# Reshaping an antibody Fv against a TonB family protein

The starting design is an antibody Fv modelled against a TonB family protein from Rhodobacterales. Its heavy chain lies along a strand of the target, while light CDR-L3 sits against a helix.

Target sequence: MARISSVGRPSVNARGTAVVRFTINARGGLSSAGIVRSSGSRQLDNAAVQVIHNAIPFLRPPAGARRTFSINIQGR

Starting design: VH: DVQLKQSGPGLVQPSQSLSITCTVSGFSLTDHAVHWVRQSPGKGLEWLGVIWLEGDTRYNAAFISRLTISKDNSKSQVFFKMNSLQANDTGIYYCGREGIFPAISYWGQGTSVTVSS VL: DIQMTQTTSSLSASLGDRVTISCRASQDVSKNVNWYQQKPDGTVKLLIYYANRLYSGVPSRFSGSGSGTDYSLTISNLEQEDIATYFCQQYYSTSLTFGGGTKLEIK

Co-folded model of the target and the binder:
Amino acid sequence: MARISSVGRPSVNARGTAVVRFTINARGGLSSAGIVRSSGSRQLDNAAVQVIHNAIPFLRPPAGARRTFSINIQGR
Amino acid sequence: DVQLKQSGPGLVQPSQSLSITCTVSGFSLTDHAVHWVRQSPGKGLEWLGVIWLEGDTRYNAAFISRLTISKDNSKSQVFFKMNSLQANDTGIYYCGREGIFPAISYWGQGTSVTVSS
Amino acid sequence: DIQMTQTTSSLSASLGDRVTISCRASQDVSKNVNWYQQKPDGTVKLLIYYANRLYSGVPSRFSGSGSGTDYSLTISNLEQEDIATYFCQQYYSTSLTFGGGTKLEIK
């Protein structure tokens, strides 16, 4: 998995934390990505999803490995 | 095949409630948010609200006092309920699946709602 | 609320034409703009997201452009199936809003 910790912080000037759930396909791309808990800021929520998208490609998951992750994306 | 199939009554009497069920297939409600949008002759397309992956909601402020969106992830159903309908609530009501970006990537067929006197 | 304005409500063009539909936001929406097609039977499809990204399965004759407050949808080589109403939509603010639509007819 391309470092989930390296997904990084968005460059949006909005405080709060968005929780994003995403699923990685066998080729390291995304099968899905969506907001679990809104930060309260649409700008931060949009940026949080964009940060996940910009991390493509992730490391290809081994057969049988976990493919679905939730991550907290904090604003500045 | 991503599909959103809508049901519910098409004719509603004034001051009564509207209930629409959006039954989804081809995706999981735990992976995608669902939006509700209506289209009326006077106001065009209006966003009504969203339900996110684990049930958090947000509503258009103009509707928050009379709108409830809920879902049952295991039944693949999203429920829309709006109270106190008036004539200007006449229109077509859509559910729609959010894609990877905040865009409604697939839309239901629409539910035509007429509020008659 | 952020208002999305499509000043052209109706547009007539010939098959094979290149058509541009404009949309203006009441404030900078930082390319957080989607475009939708509504067919006469009511069917709605996503065409463009994030101002200029083509959604999967959409013909390449559709394209989007713009930044800040000014956005446009371009249809090149117009086809009969493109008879529809086209809506822009912003997702920059918490309350999502749509343009009034531009109805495209083939003459």

Numbering is sequential along each chain. In CDR-H2, heavy Leu53 forms a backbone hydrogen bond with target Ile35, and heavy Glu54 makes a salt bridge with target Arg21. Light residues 91 to 94 use their backbones to hydrogen-bond with target Arg42, Gln43 and Asn46.

All structures and effects here come from computation, not experiment. Each design makes one substitution in the working design, the best so far, and is compared with it.

## Light Y91K

In silico, light Y91K sharply lowers affinity. In CDR-L3, Tyr91 rests against target Asn46 and hydrogen-bonds to it through its backbone. With lysine, no reliable pose emerges, which suggests that a flexible, charged chain cannot stand in for the ring.

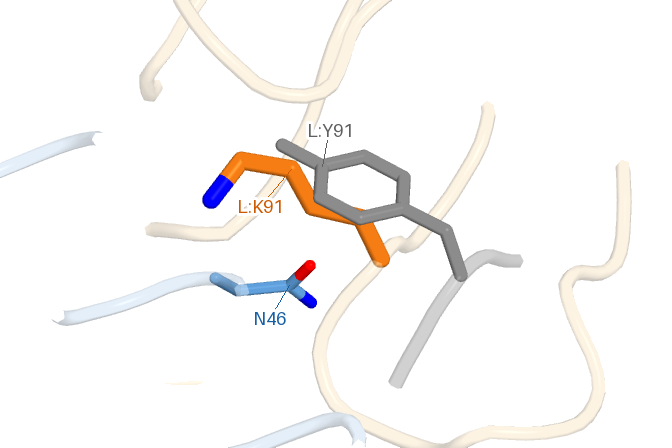
Light Y91K near target Asn46, with the old side chain in gray, the new one in orange and target residues in blue. Only one of the repeated predictions is pictured each time, with dashes for its possible hydrogen bonds; some don't hold up in repeat predictions, and the text doesn't count them.

## Heavy R58T

The affinity prediction for heavy R58T is an improvement, and it becomes the working design. Arg58, in CDR-H2, only grazes target Ser38 and Gly40, and threonine only grazes Ser38. These contacts don't explain the gain, though shedding a positive charge near an arginine-rich target may help.

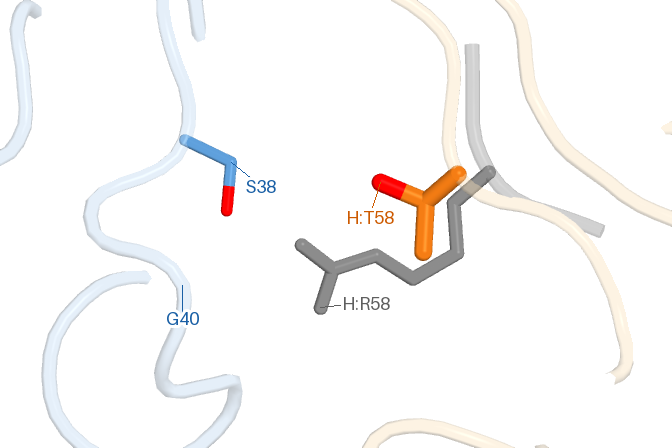
Heavy R58T with target Ser38 and Gly40.

## Light T94I

Under light T94I, predicted affinity moves steeply downward. Isoleucine leans against target Arg42 but loses the backbone hydrogen bond that Thr94 makes to it. Light Ser93 loses its bond to Arg42 too, and heavy Ile100 leaves target His53. Hydrophobic contact alone seems poor compensation at this polar spot.

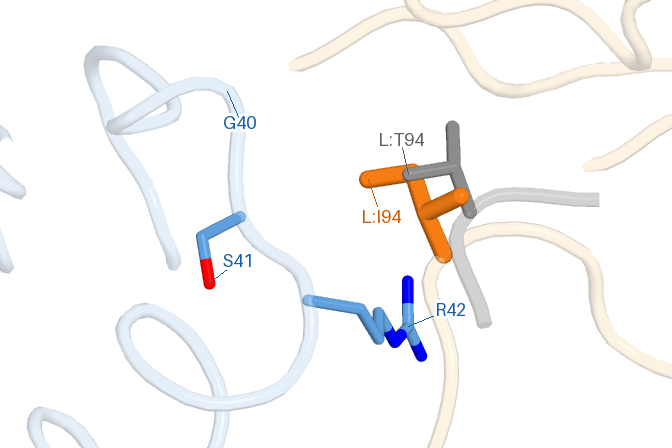
Light T94I with target Gly40, Ser41 and Arg42.

## Light L96V

The computed effect of light L96V on binding is neutral. Leu96, in CDR-L3, lies against target Arg42, which the shorter valine hardly reaches. Some loosening appears tolerable, but the working design keeps leucine.

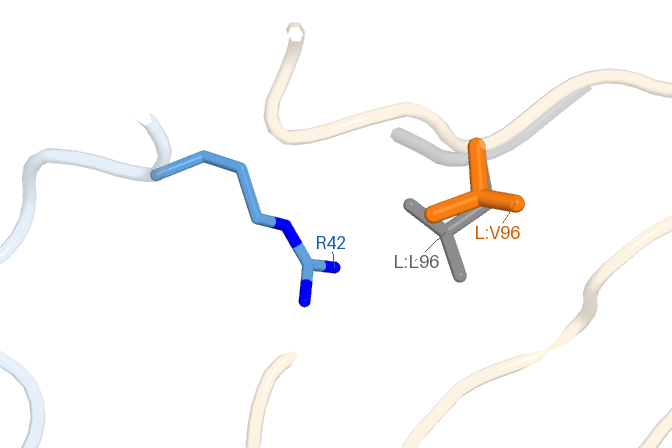
Light L96V beside target Arg42.

## Heavy E54M

In silico, the heavy E54M variant's affinity declines. Methionine preserves the contact with target Val36 but, being uncharged, cannot keep the salt bridge to target Arg21. That missing charge pair is the likely cost.

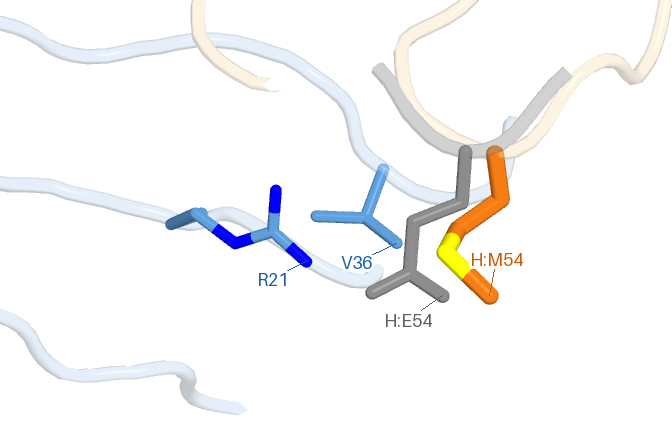
Heavy E54M with target Arg21 and Val36.

## Heavy I100F

For heavy I100F, the forecast is a decline in affinity. Ile100, in CDR-H3, touches target Ser32 and His53, with a backbone hydrogen bond to the latter. Phenylalanine keeps all this and adds target Ser31 and Ala33, so broader contact does not by itself seem to help.

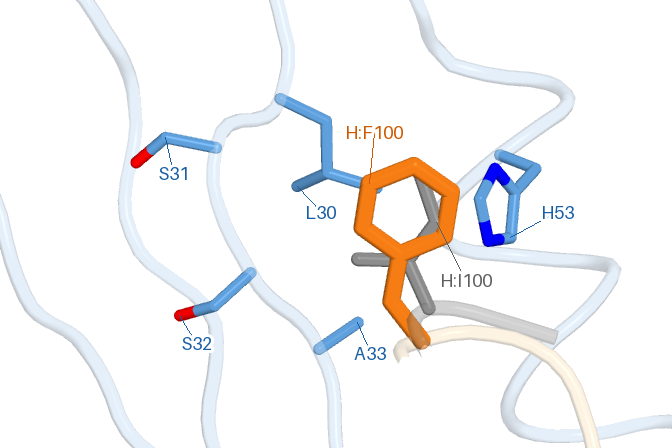
Heavy I100F among target Leu30, Ser31, Ser32, Ala33 and His53.

## Light T94Y

Under light T94Y, modelled affinity moves upward. The ring spreads across target Gly40, Ser41 and Arg42, where a loop enters the helix, and tyrosine hydrogen-bonds to target Asp45. This apparently outweighs losing the backbone bonds from light positions 93 and 94 to Arg42. Tyr94 joins heavy Thr58 in the working design.

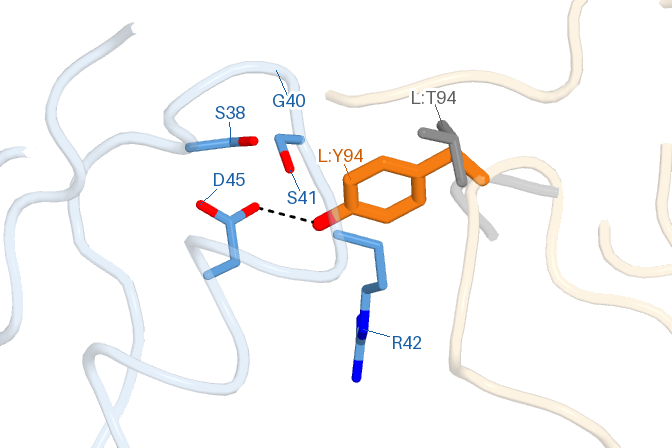
Light T94Y with target Ser38, Gly40, Ser41, Arg42 and Asp45.

## Heavy P102L

The predicted effect of heavy P102L on binding is strongly negative. Pro102, in CDR-H3, only brushes target Arg42 and Asn46, whereas leucine presses against Arg42 and Val49. Meanwhile, heavy Glu54 switches its salt bridge from target Arg21 to Arg37, and heavy Leu53 leaves target Gly34. Replacing the compact, rigid proline may shift how the whole Fv sits.

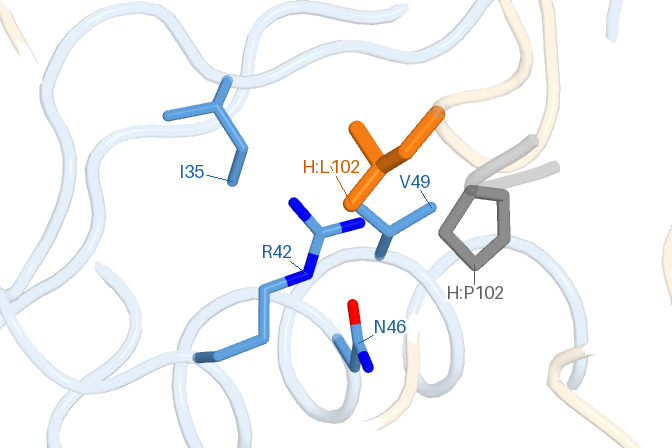
Heavy P102L with target Ile35, Arg42, Asn46 and Val49.

## Heavy I100F, with light Tyr94 in place

In silico, heavy I100F is now on par with the working design. Phenylalanine touches target Ser31 and Ser32 and keeps the backbone bond to His53, but loses its packing there. Heavy Glu98 gains a salt bridge to target Arg42, perhaps offsetting a cost. The ring helps in neither background, so isoleucine stays.

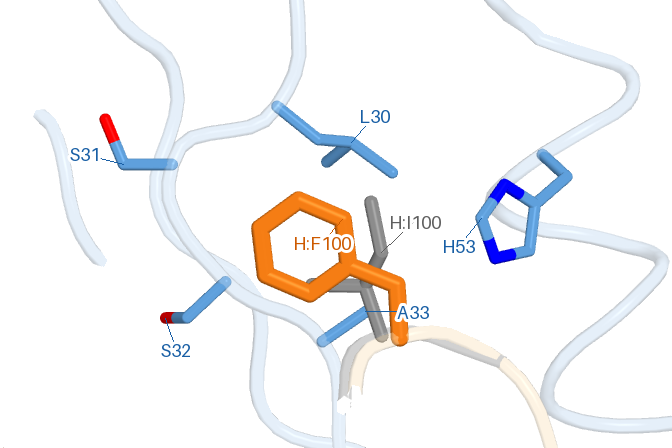
Heavy I100F with target Leu30, Ser31, Ser32, Ala33 and His53.

## Light L96P

The affinity prediction for light L96P is a large decline. Proline gives up leucine's contact with target Arg42 and finds no stable replacement, while heavy Glu54 stops resting against target Arg21. Since valine is tolerated with little contact, proline's constraint on the loop backbone may be the larger problem.

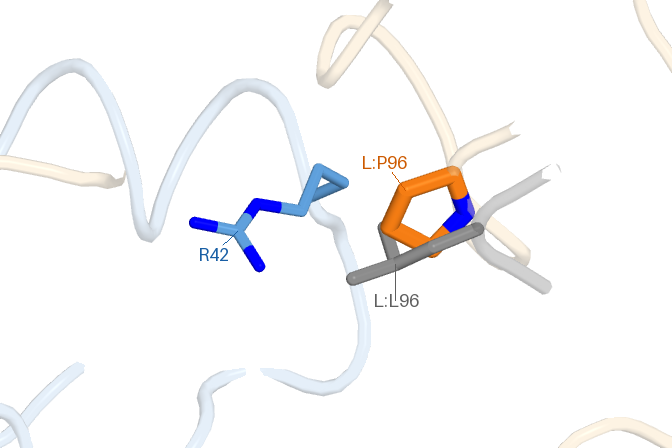
Light L96P beside target Arg42.

## Heavy W52K

Under heavy W52K, expected affinity falls a long way. Trp52, in CDR-H2, covers target Ile35 and Ser38, and the lysine variant cannot be placed with confidence. A narrow, charged side chain is probably a poor cover for the hydrophobic Ile35.

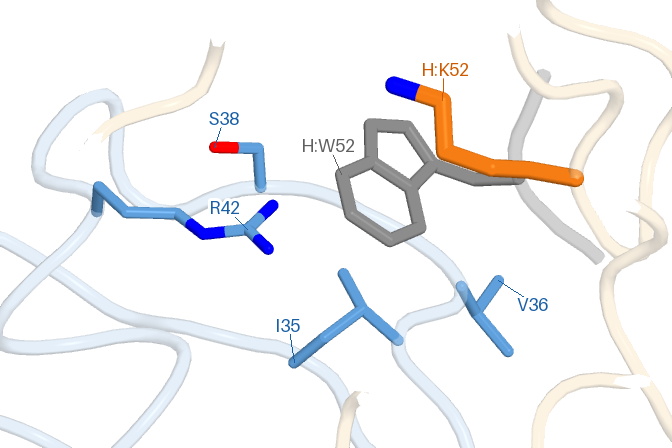
Heavy W52K near target Ile35, Val36, Ser38 and Arg42.

## Light Y94H

The modelled effect of light Y94H on binding is negative. Histidine still lies across target Gly40, Ser41 and Arg42, and hydrogen-bonds to the Gly40 backbone. The backbone bonds from light positions 93 and 94 to Arg42 also return. However, the bond to target Asp45 disappears, as does heavy Glu54's packing against target Arg21. Tyrosine's longer reach appears to matter.

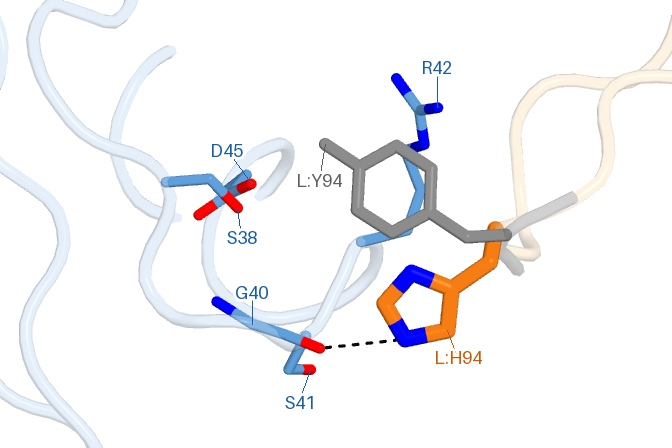
Light Y94H with target Ser38, Gly40, Ser41, Arg42 and Asp45.

## Light Y94R

In silico, light Y94R causes a large drop in affinity. The backbone bonds to target Arg42 come back here too, but both the ring's packing and the bond to target Asp45 are gone. Arginine forms no salt bridge with Asp45, and its charge may be unwelcome beside Arg42.

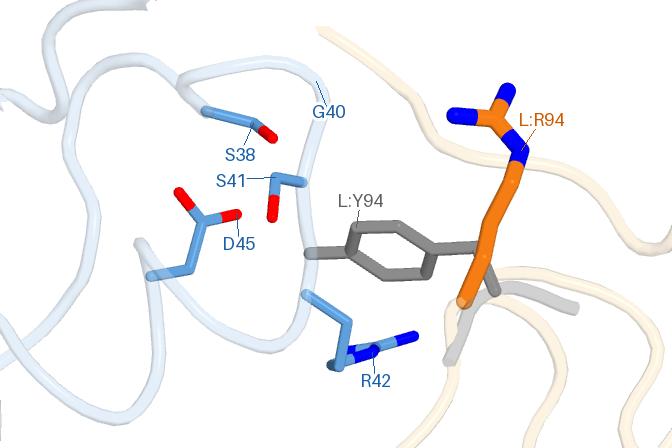
Light Y94R with target Ser38, Gly40, Ser41, Arg42 and Asp45.

## Light S93D

For light S93D, the forecast is essentially unchanged affinity. Ser93 now only skims target Arg42 and Gln43, and aspartate skims Arg42 without forming a salt bridge. A nearby opposite charge is apparently not enough, and serine stays.

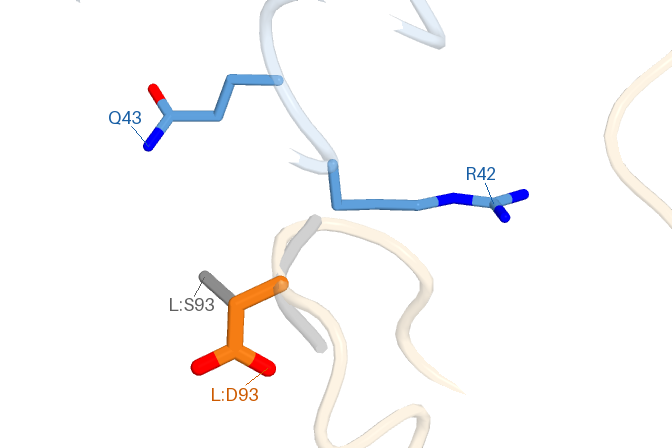
Light S93D with target Arg42 and Gln43.

## Light Y91R

Under light Y91R, predicted affinity moves sharply downward. Tyr91 sits against target Asn46, with backbone bonds to both Asn46 and Arg42. Arginine, like lysine, yields no trustworthy pose. Losing the ring, adding positive charge near Arg42, or both could be responsible.

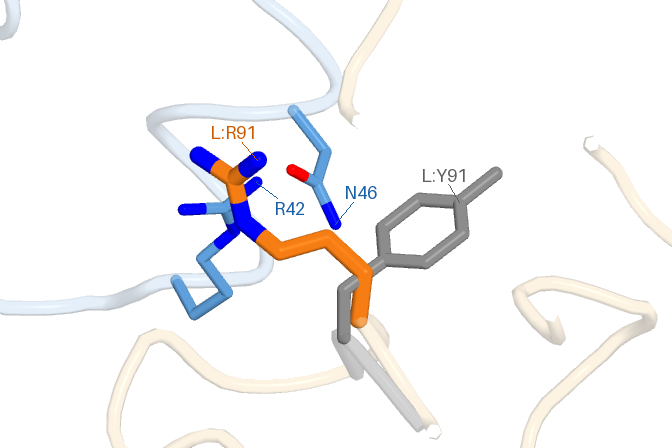
Light Y91R, laid onto the earlier design's pose, with target Arg42 and Asn46.

## Heavy W52I

The computed effect of heavy W52I on binding is strongly negative. Isoleucine makes only faint contact with target Ile35 through Ser38. Heavy Leu53 loses its backbone bond to Ile35, and heavy Glu54 trades target Arg21 for Arg37. New contacts from heavy Phe101 to target Val49 and Gln50 do not compensate. With lysine also faring badly, tryptophan's broad shape seems important, beyond simple hydrophobicity.

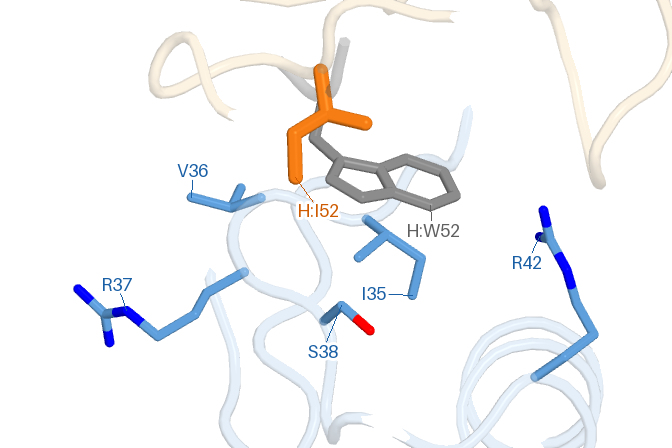
Heavy W52I with target Ile35, Val36, Arg37, Ser38 and Arg42.

## Heavy I100S

In silico, the heavy I100S variant's affinity improves. Serine gives up isoleucine's packing against target Ser32 and His53 but keeps the backbone bond to His53. It also nestles against target Ala33 and hydrogen-bonds to its backbone. An exposed strand backbone offers polar partners, which plausibly suit a small hydroxyl better than isoleucine or phenylalanine. Ser100 enters the working design.

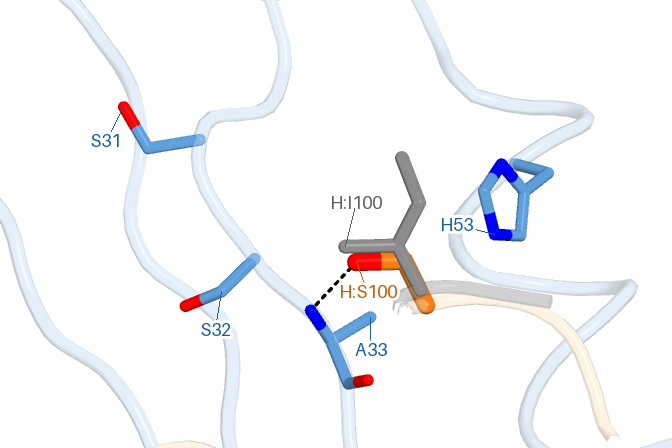
Heavy I100S with target Ser31, Ser32, Ala33 and His53.

## Heavy P102L, with heavy Ser100 in place

The affinity prediction for heavy P102L is again a large decline. Proline's light touch on target Arg42 and Asn46 gives way to leucine's firmer contact with Asn46 and Val49. Heavy Glu54 once more loses target Arg21, and light Tyr92 loses its hydrogen bond to target Gln43. The local gain seems to come at the expense of contacts elsewhere.

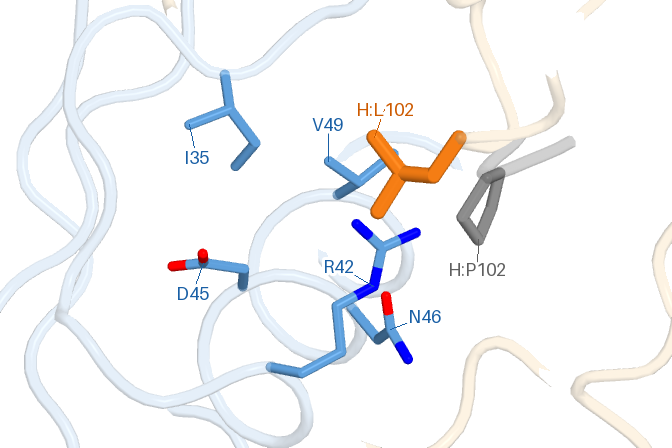
Heavy P102L with target Ile35, Arg42, Asp45, Asn46 and Val49.

## The final design

The best design overall carries heavy R58T, light T94Y and heavy I100S. Its interface is modelled with confidence, and it is predicted to bind far better than the start.

Final design: VH: DVQLKQSGPGLVQPSQSLSITCTVSGFSLTDHAVHWVRQSPGKGLEWLGVIWLEGDTTYNAAFISRLTISKDNSKSQVFFKMNSLQANDTGIYYCGREGSFPAISYWGQGTSVTVSS VL: DIQMTQTTSSLSASLGDRVTISCRASQDVSKNVNWYQQKPDGTVKLLIYYANRLYSGVPSRFSGSGSGTDYSLTISNLEQEDIATYFCQQYYSYSLTFGGGTKLEIK

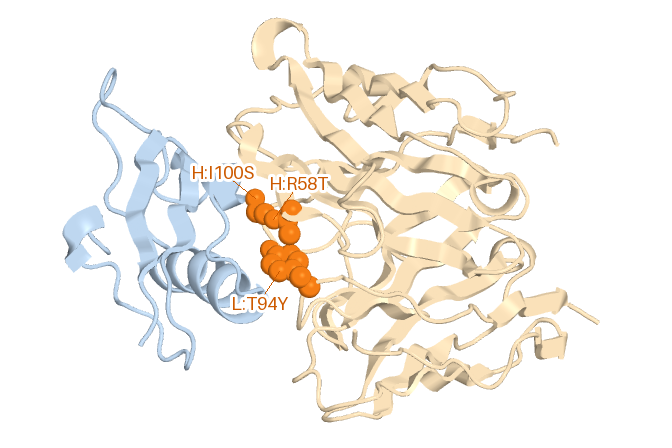
The final complex, with the target in pale blue, the binder in pale orange and the side chains that differ from the start as orange spheres.

## What this target wants from a binder

Along the target's strands, the predictions favor a broad aromatic at heavy 52 over Ile35, the backbone pairing of heavy Leu53, and an acidic side chain at heavy 54 facing Arg21. At heavy 100, they favor a small hydroxyl that can reach the target's Ala33 backbone. Nearby at heavy 58, threonine is preferred to arginine.

At the helix, they favor tyrosine at light 91 against target Asn46, and tyrosine at light 94, covering target Gly40 through Arg42 and bonding to Asp45. Light Leu96 and heavy Glu98 also engage target Arg42 in the final model, while light 93 tolerates either serine or aspartate.

The predictions argue against positive charges at light 91, light 94 and heavy 52, isoleucine at light 94 or heavy 52, proline at light 96, and leucine in place of heavy Pro102. Added bulk looks useful when it brings a well-placed polar group and leaves the rest of the interface seated.